The target is an AraC effector-binding domain-containing protein from Intrasporangiaceae.

Target sequence: MDTAQDRGSGVAYEVEQVTLHDQPTLVVRDTVDEAGIGPFVGAAFARVAEVAGQDGMHVSGPPFVRLRPDADGAFELEAGFPVSGMVLGQGDVKASHLPGGPALRTTHRGDYARSRDAHEALHGYAAQHGLVPAGDAWEVYLDGPDVAQPRTVVVLPTRPGGGSG

Starting minibinder sequence: MSRRRLRENIGWFLALGIWLASLRRQARASGDPPALYAGKTPEEIDEAIDRQIEIFEEYIAENPDNVEQPRRVLELLKEVRAE

Here is the predicted structure of the unmutated complex.
Amino acid sequence: MDTAQDRGSGVAYEVEQVTLHDQPTLVVRDTVDEAGIGPFVGAAFARVAEVAGQDGMHVSGPPFVRLRPDADGAFELEAGFPVSGMVLGQGDVKASHLPGGPALRTTHRGDYARSRDAHEALHGYAAQHGLVPAGDAWEVYLDGPDVAQPRTVVVLPTRPGGGSG
Amino acid sequence: MSRRRLRENIGWFLALGIWLASLRRQARASGDPPALYAGKTPEEIDEAIDRQIEIFEEYIAENPDNVEQPRRVLELLKEVRAE
Repeated sequence: MDTAQDRGSGVAYEVEQVTLHDQPTLVVRDTVDEAGIGPFVGAAFARVAEVAGQDGMHVSGPPFVRLRPDADGAFELEAGFPVSGMVLGQGDVKASHLPGGPALRTTHRGDYARSRDAHEALHGYAAQHGLVPAGDAWEVYLDGPDVAQPRTVVVLPTRPGGGSG
Repeated sequence: MSRRRLRENIGWFLALGIWLASLRRQARASGDPPALYAGKTPEEIDEAIDRQIEIFEEYIAENPDNVEQPRRVLELLKEVRAE
């Protein structure tokens, strides 16, 4: 387990290289500005929890948010759960998936807003180890806001960089 | 937790409640939760569920309208906890 440290914060992250399974999900999607992330996530979690709480579906992992910053400073988001069984969307809740394959992950402890430091650490680690991002990162929430230092697992899909000759 | 923060975070608690219920059932079946998602012992899962039950009971008492979903999640958590 290697330690990665982002610039300017002094926080050290332990980075794991893992191989993930593809995970079917239920999600709500939107594009929001930075100030809109919190309100969207809260509303999306309530909405997906309502659909996932209906008979015949099993939530198979913690709630998550997948994020893609766009060129305009907005964020393309999907928020929801991994699920198993027969997965069907309902209205604005859509069936989707989180990709399997090689990934980096680390655990952020503390304020959810500081999770960007973990993202930066994963990108720095990838660059130092000949890896490139292979998809959008996501955050997995192990603890809720009732916990003083909630744990957030940050995941970055990767593939080998082209420079290994 | 402050009463305002409880209302602002109800969506988070709904999602975490559903997940904790599922995690409790998975942990009972296998004894070892998956490493990627768990990070909790069986005792910690039960403590988290007990805390969520208290949160939902407080929320419902303070927000008597539109509590159908919180009440369902509360009943699920109590059901799972009793298993």

Every structure and outcome described here is a computational prediction, not an experimental measurement.

## Round 1: positions 11, 22 and 38

The binder swaps G11->Y, S22->K and A38->L are predicted to impair binding severely, and the starting design remains the template. Originally, G11 grazes the target's G42, F45 and A46, while S22 hydrogen-bonds to the backbone of target V59. Tyrosine may be too bulky for the glycine's place, but the variant cannot be positioned reliably, so its contacts offer no explanation.

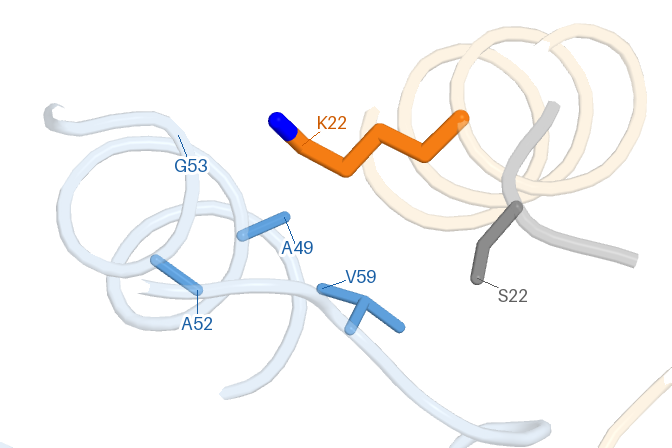
S22->K near target A49, A52, G53 and V59, with the old side chain gray, the new one orange and target residues blue. Throughout, dashed lines are the polar contacts of just the one model drawn; the description keeps to bonds found in a majority of the models.

## Round 2: positions 19, 36 and 37

With W19->Y, L36->V and Y37->F, predicted affinity falls sharply, so the template stands. In the binder's first helix, W19 covers target V59, G61, P62, P63 and L142; the smaller tyrosine loses P63 and L142. In the following loop, V36 gives up target R105, and F37 gives up target G61 and P62. The combined loss of nonpolar contact is a likely cause.

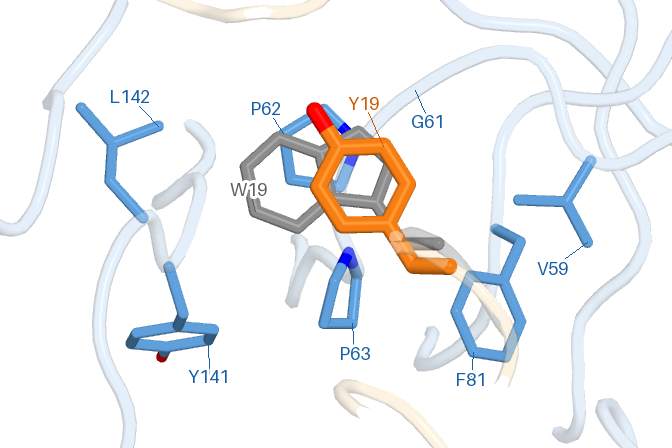
W19->Y beside target V59, G61, P62, P63 and L142.

## Round 3: positions 16, 38 and 69

The variant carrying L16->Q, A38->Y and Q69->V is expected to be a stronger binder and becomes the template. Q16 loses leucine's contact with target P63 but stays against D143 and G144, and its amide hydrogen-bonds to the backbone of target Y141. Where A38 made no lasting contact, Y38 meets target P62 and L142 and hydrogen-bonds through its backbone to R151. In the third helix, V69 still touches target E50 but forfeits glutamine's bond to the A46 backbone. The new interactions plausibly outweigh the losses, though no swap can be credited alone.

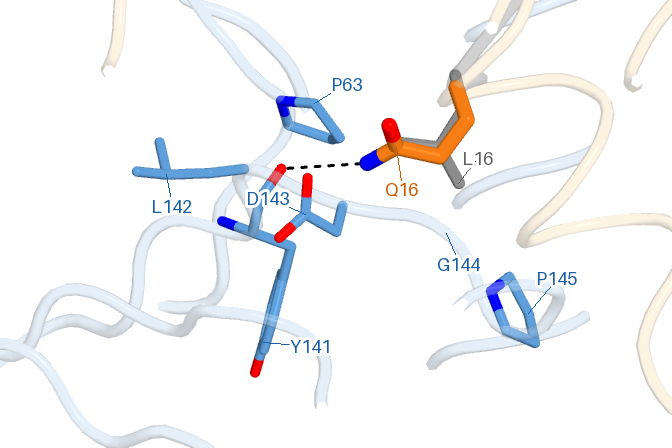
L16->Q beside target P63 and Y141 through P145.

## Round 4: positions 18, 52 and 58

The modelled interface improves with I18->V, Q52->I and E58->Q, and all three enter the template. V18 retains isoleucine's contacts with target A49, V59 and F81 and adds A52, suggesting that the shorter side chain fits this hydrophobic patch well. In the second helix, I52 gives up glutamine's hydrogen bond to target D146, and position 58 has no lasting contact in either form. These contacts explain the gain only in part.

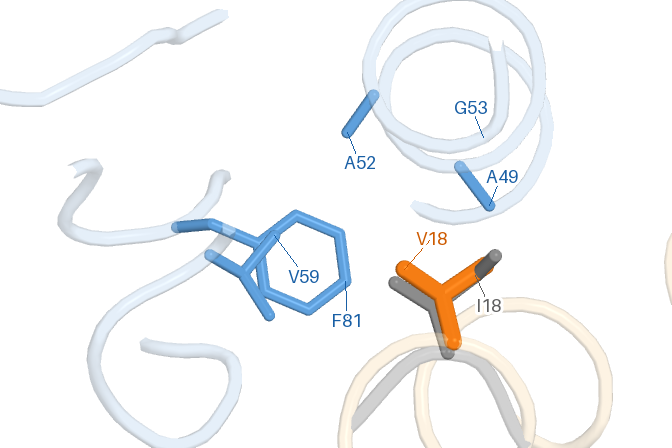
I18->V among target A49, A52, G53, V59 and F81.

## Round 5: positions 16, 38 and 52

Together, Q16->R, Y38->F and I52->A are predicted to be damaging and are discarded. R16 hydrogen-bonds to the backbone of target L142 instead of Y141, while binder K40 loses its own bond to L142, perhaps through competition. F38 lacks tyrosine's contact with target P62 and its backbone bond to R151. A52 sheds only a marginal contact with target D146.

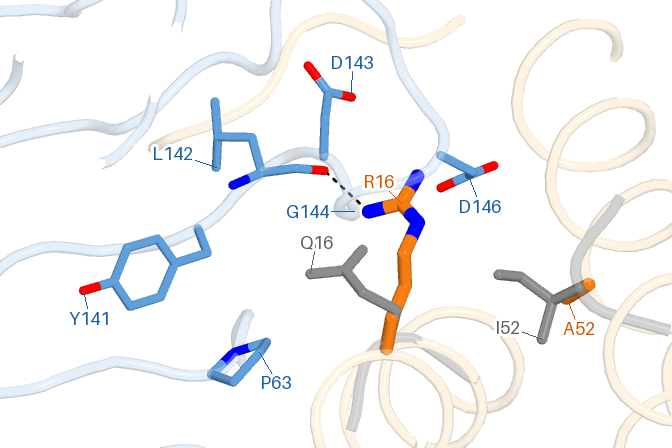
Q16->R and I52->A with target P63, Y141 through G144, and D146.

## Round 6: positions 5, 15 and 38

Predicted affinity drops steeply after R5->P, A15->I and Y38->K, leaving the template unchanged. I15 keeps alanine's contacts with target F45, P63 and F81 and also reaches V48 and G80. K38 loses target P62 and R151, whose positive charge may repel it. Position 5 has no steady contact before or after, but proline could disturb the first helix.

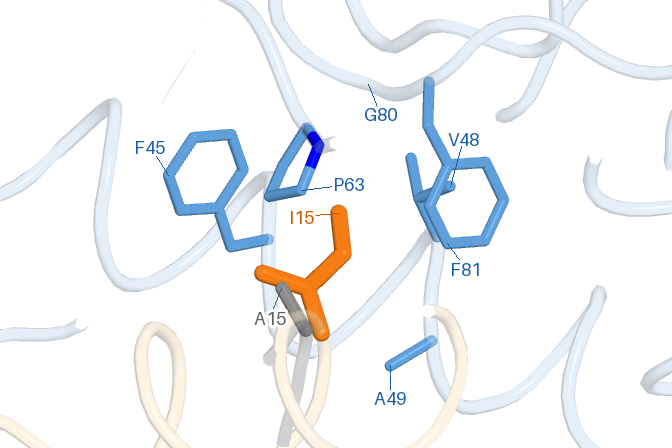
A15->I among target F45, V48, A49, P63, G80 and F81.

## Round 7: positions 9, 13 and 22

N9->S, F13->Y and S22->R yield what is expected to be a weaker binder, and none is kept. The shorter S9 only skims target P145, on which asparagine rested. Y13 preserves the ring's contacts with target P145 and D146 and adds a hydrogen bond to the D146 backbone. R22, like serine, bonds to the backbone of target V59. Reduced coverage of P145 may matter, and the added bond does not rescue the combination.

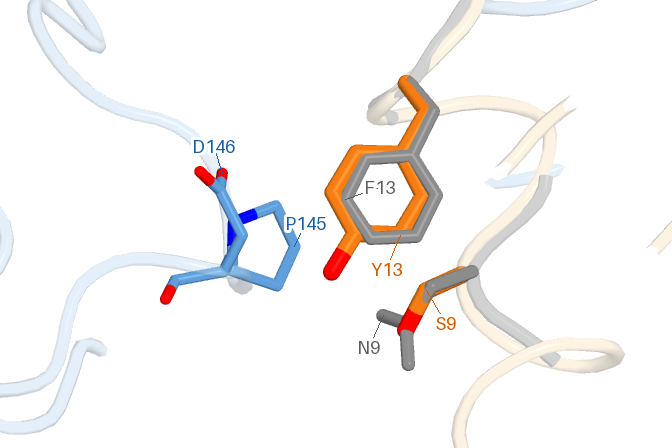
F13->Y and N9->S beside target P145 and D146.

## Round 8: positions 13, 15 and 72

The modelled interface deteriorates greatly under F13->T, A15->S and R72->Q, which are dropped. Lacking an aromatic ring, T13 loses target D146 and scarcely reaches P145. S15 keeps alanine's neighbours, target F45, P63 and F81, but a hydroxyl is probably ill suited to such nonpolar surroundings. Q72 loses arginine's hydrogen bond to the backbone of target E50.

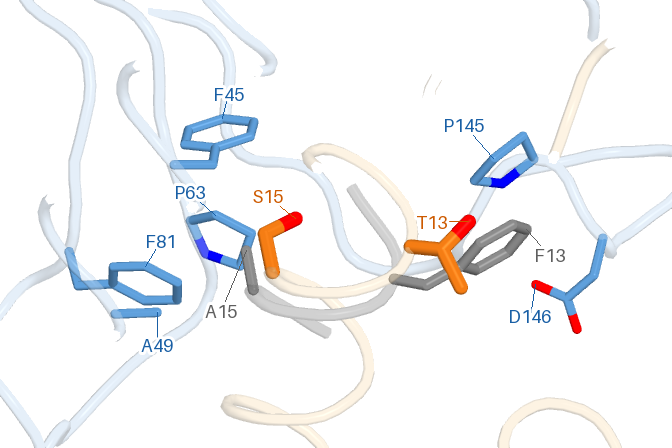
A15->S and F13->T with target F45, A49, P63, F81, P145 and D146.

## Round 9: positions 39, 40 and 72

G39->K, K40->L and R72->Y are predicted to impair binding heavily, and the template is retained. Although K40 lies near the like-charged target R151, it forms a salt bridge with D143 and a hydrogen bond to the L142 backbone; leucine can make neither. K39 loses glycine's faint contact with target R151, and binder Y38 loses its bond to that residue. Y72 bonds to the backbone of target G53 instead of E50. A new salt bridge from binder E44 to target R151 apparently cannot offset these losses.

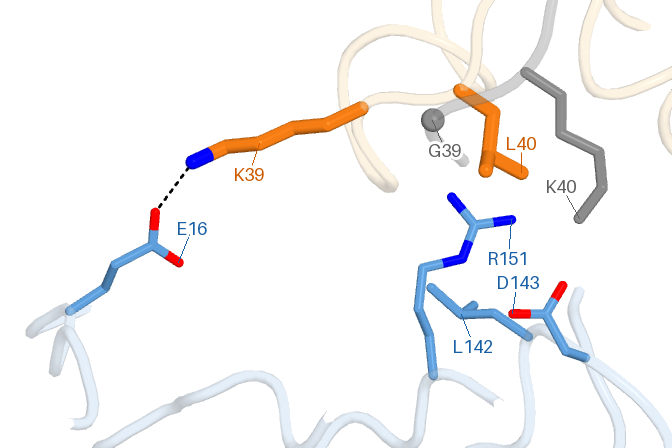
K40->L and G39->K with target E16, L142, D143 and R151.

## Round 10: positions 14, 15 and 69

A much weaker binder is expected from L14->V, A15->M and V69->N, so these swaps are set aside. V14 touches target A46 as leucine did, although valine is less favorable in a helix. M15 keeps target F45 and P63 but exchanges F81 for Y141, suggesting that its long chain sits differently from alanine. N69 shifts from target E50 to A46.

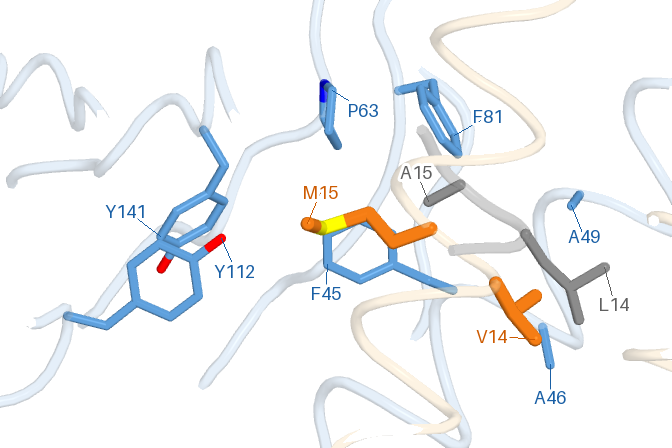
A15->M and L14->V with target F45, A46, A49, P63, F81 and Y141.

## Round 11: positions 11, 15 and 51

The set G11->L, A15->L and R51->H is predicted to be highly damaging and goes no further. L11 presses against target G42, which glycine only brushed, and L15 loses target F81, so the added bulk may hold the helix away. H51 replaces arginine's salt bridge to target D146 with a hydrogen bond. Binder K40 also loses its bond to target L142.

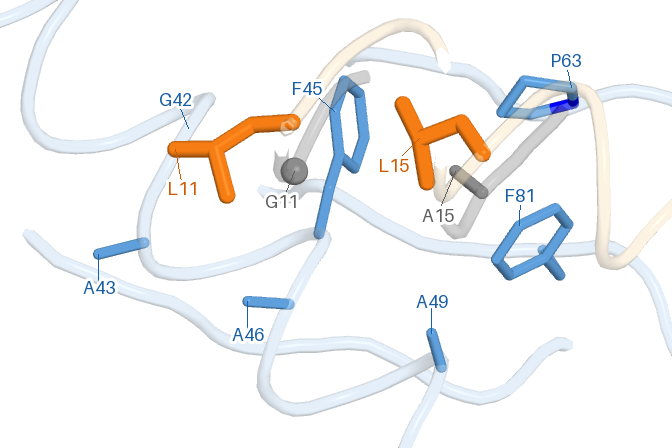
A15->L and G11->L with target G42, F45, A46, P63 and F81.

## Round 12: positions 15, 40 and 69

A15->I, K40->R and V69->L are predicted to be tolerated, with essentially no change, and the template stays. I15 again adds target V48 and G80 to alanine's contacts. R40 reproduces lysine's bonds to target L142 and D143, while L69, like valine, touches target E50. Isoleucine can therefore fit at position 15, which points toward R5->P or Y38->K as the trouble in round 6.

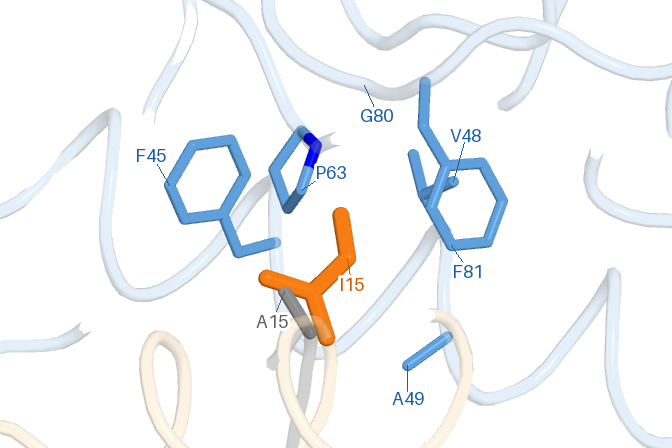
A15->I within reach of target F45, V48, P63, G80 and F81.

## Round 13: positions 16, 38 and 69

With Q16->F, Y38->A and V69->P, predicted affinity falls, and the variant is not adopted. F16 spreads over target P63 and Y141 through G144, but cannot make glutamine's hydrogen bond. A38 loses target P62 and the bond to R151, although binder G39 now bonds to that arginine. P69 loses target E50 and may distort the third helix.

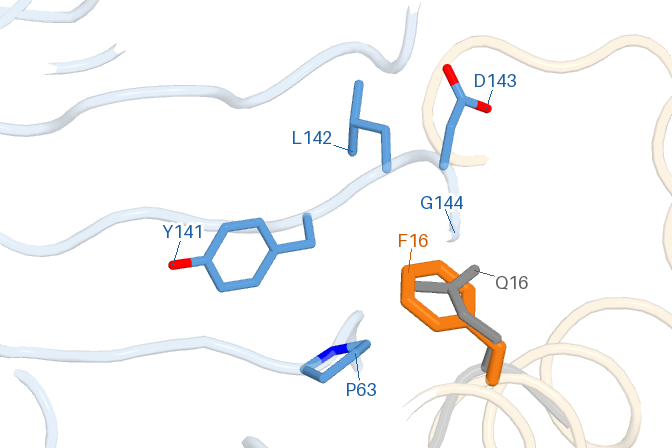
Q16->F against target P63 and Y141 through G144.

## Round 14: positions 15, 51 and 52

A15->L, R51->Y and I52->L make the modelled interface deteriorate markedly, so the template holds. This time L15 keeps target F45, P63 and F81. Y51 lies against target D146 without a salt bridge, L52 loses a faint contact there, and binder K40 again loses its bond to target L142. As in round 11, leucine at 15 coincides with the loss of R51, so their effects cannot be separated.

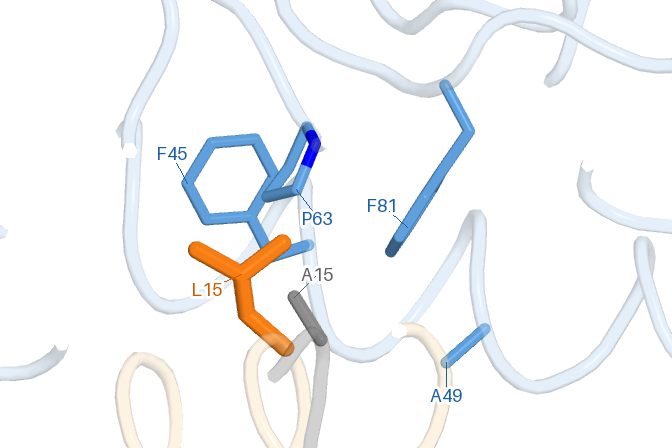
A15->L among target F45, A49, P63 and F81.

## Round 15: positions 5, 38 and 55

R5->P, Y38->R and I55->V are expected to give a far weaker binder and are not carried forward. R38 loses target P62 and the bond to R151, now only grazing that like-charged residue. V55 no longer reaches target D146 as isoleucine did. P5 again makes no lasting contact and may unsettle its helix.

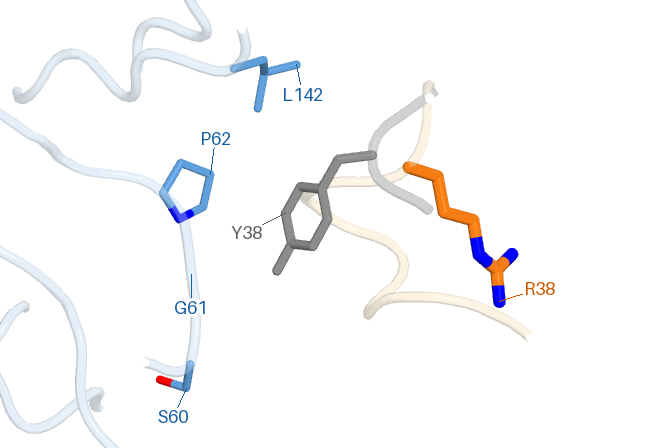
Y38->R near target S60, G61, P62 and L142.

## The final design and the target's preferences

The best design comes from round 4 and carries L16->Q, I18->V, A38->Y, Q52->I, E58->Q and Q69->V. Its interface is modelled with confidence, and it is predicted to bind far more strongly than the starting design.

Final sequence: MSRRRLRENIGWFLAQGVWLASLRRQARASGDPPALYYGKTPEEIDEAIDRIIEIFEQYIAENPDNVEVPRRVLELLKEVRAE

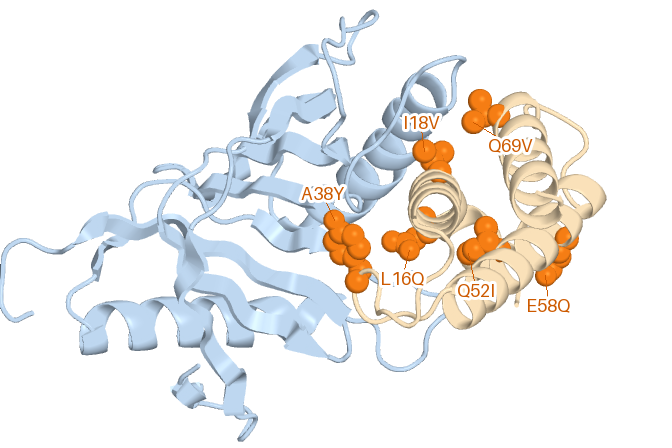
The final complex, with the target pale blue, the binder pale orange and side chains that differ from the start as orange spheres.

Because swaps come in groups, preferences at single positions are inferences. The predictions favor a largely nonpolar first helix, with aromatic W12, F13 and W19 covering target F45, P145 and the G61 to P63 loop. The untested W12 also reaches target V41, Y112 and Y141. Near target F81, they favor valine at 18 and alanine at 15, where isoleucine can also be accommodated.

Around this core, the predictions favor Q16 and S22 bonding to the target backbone, Y38 against target P62, and a nonpolar residue at 69 beside R72's bond to target E50. Target D143 suits lysine or arginine at binder position 40, and target D146 suits binder R51 supported by I55.

The changes to avoid, all found only in variants predicted to bind worse, are bulk at 11; serine, leucine or methionine at 15; smaller side chains at 13 or 19; positive charge at 38; proline in the helices; and loss of the positive charge at 40 or 51.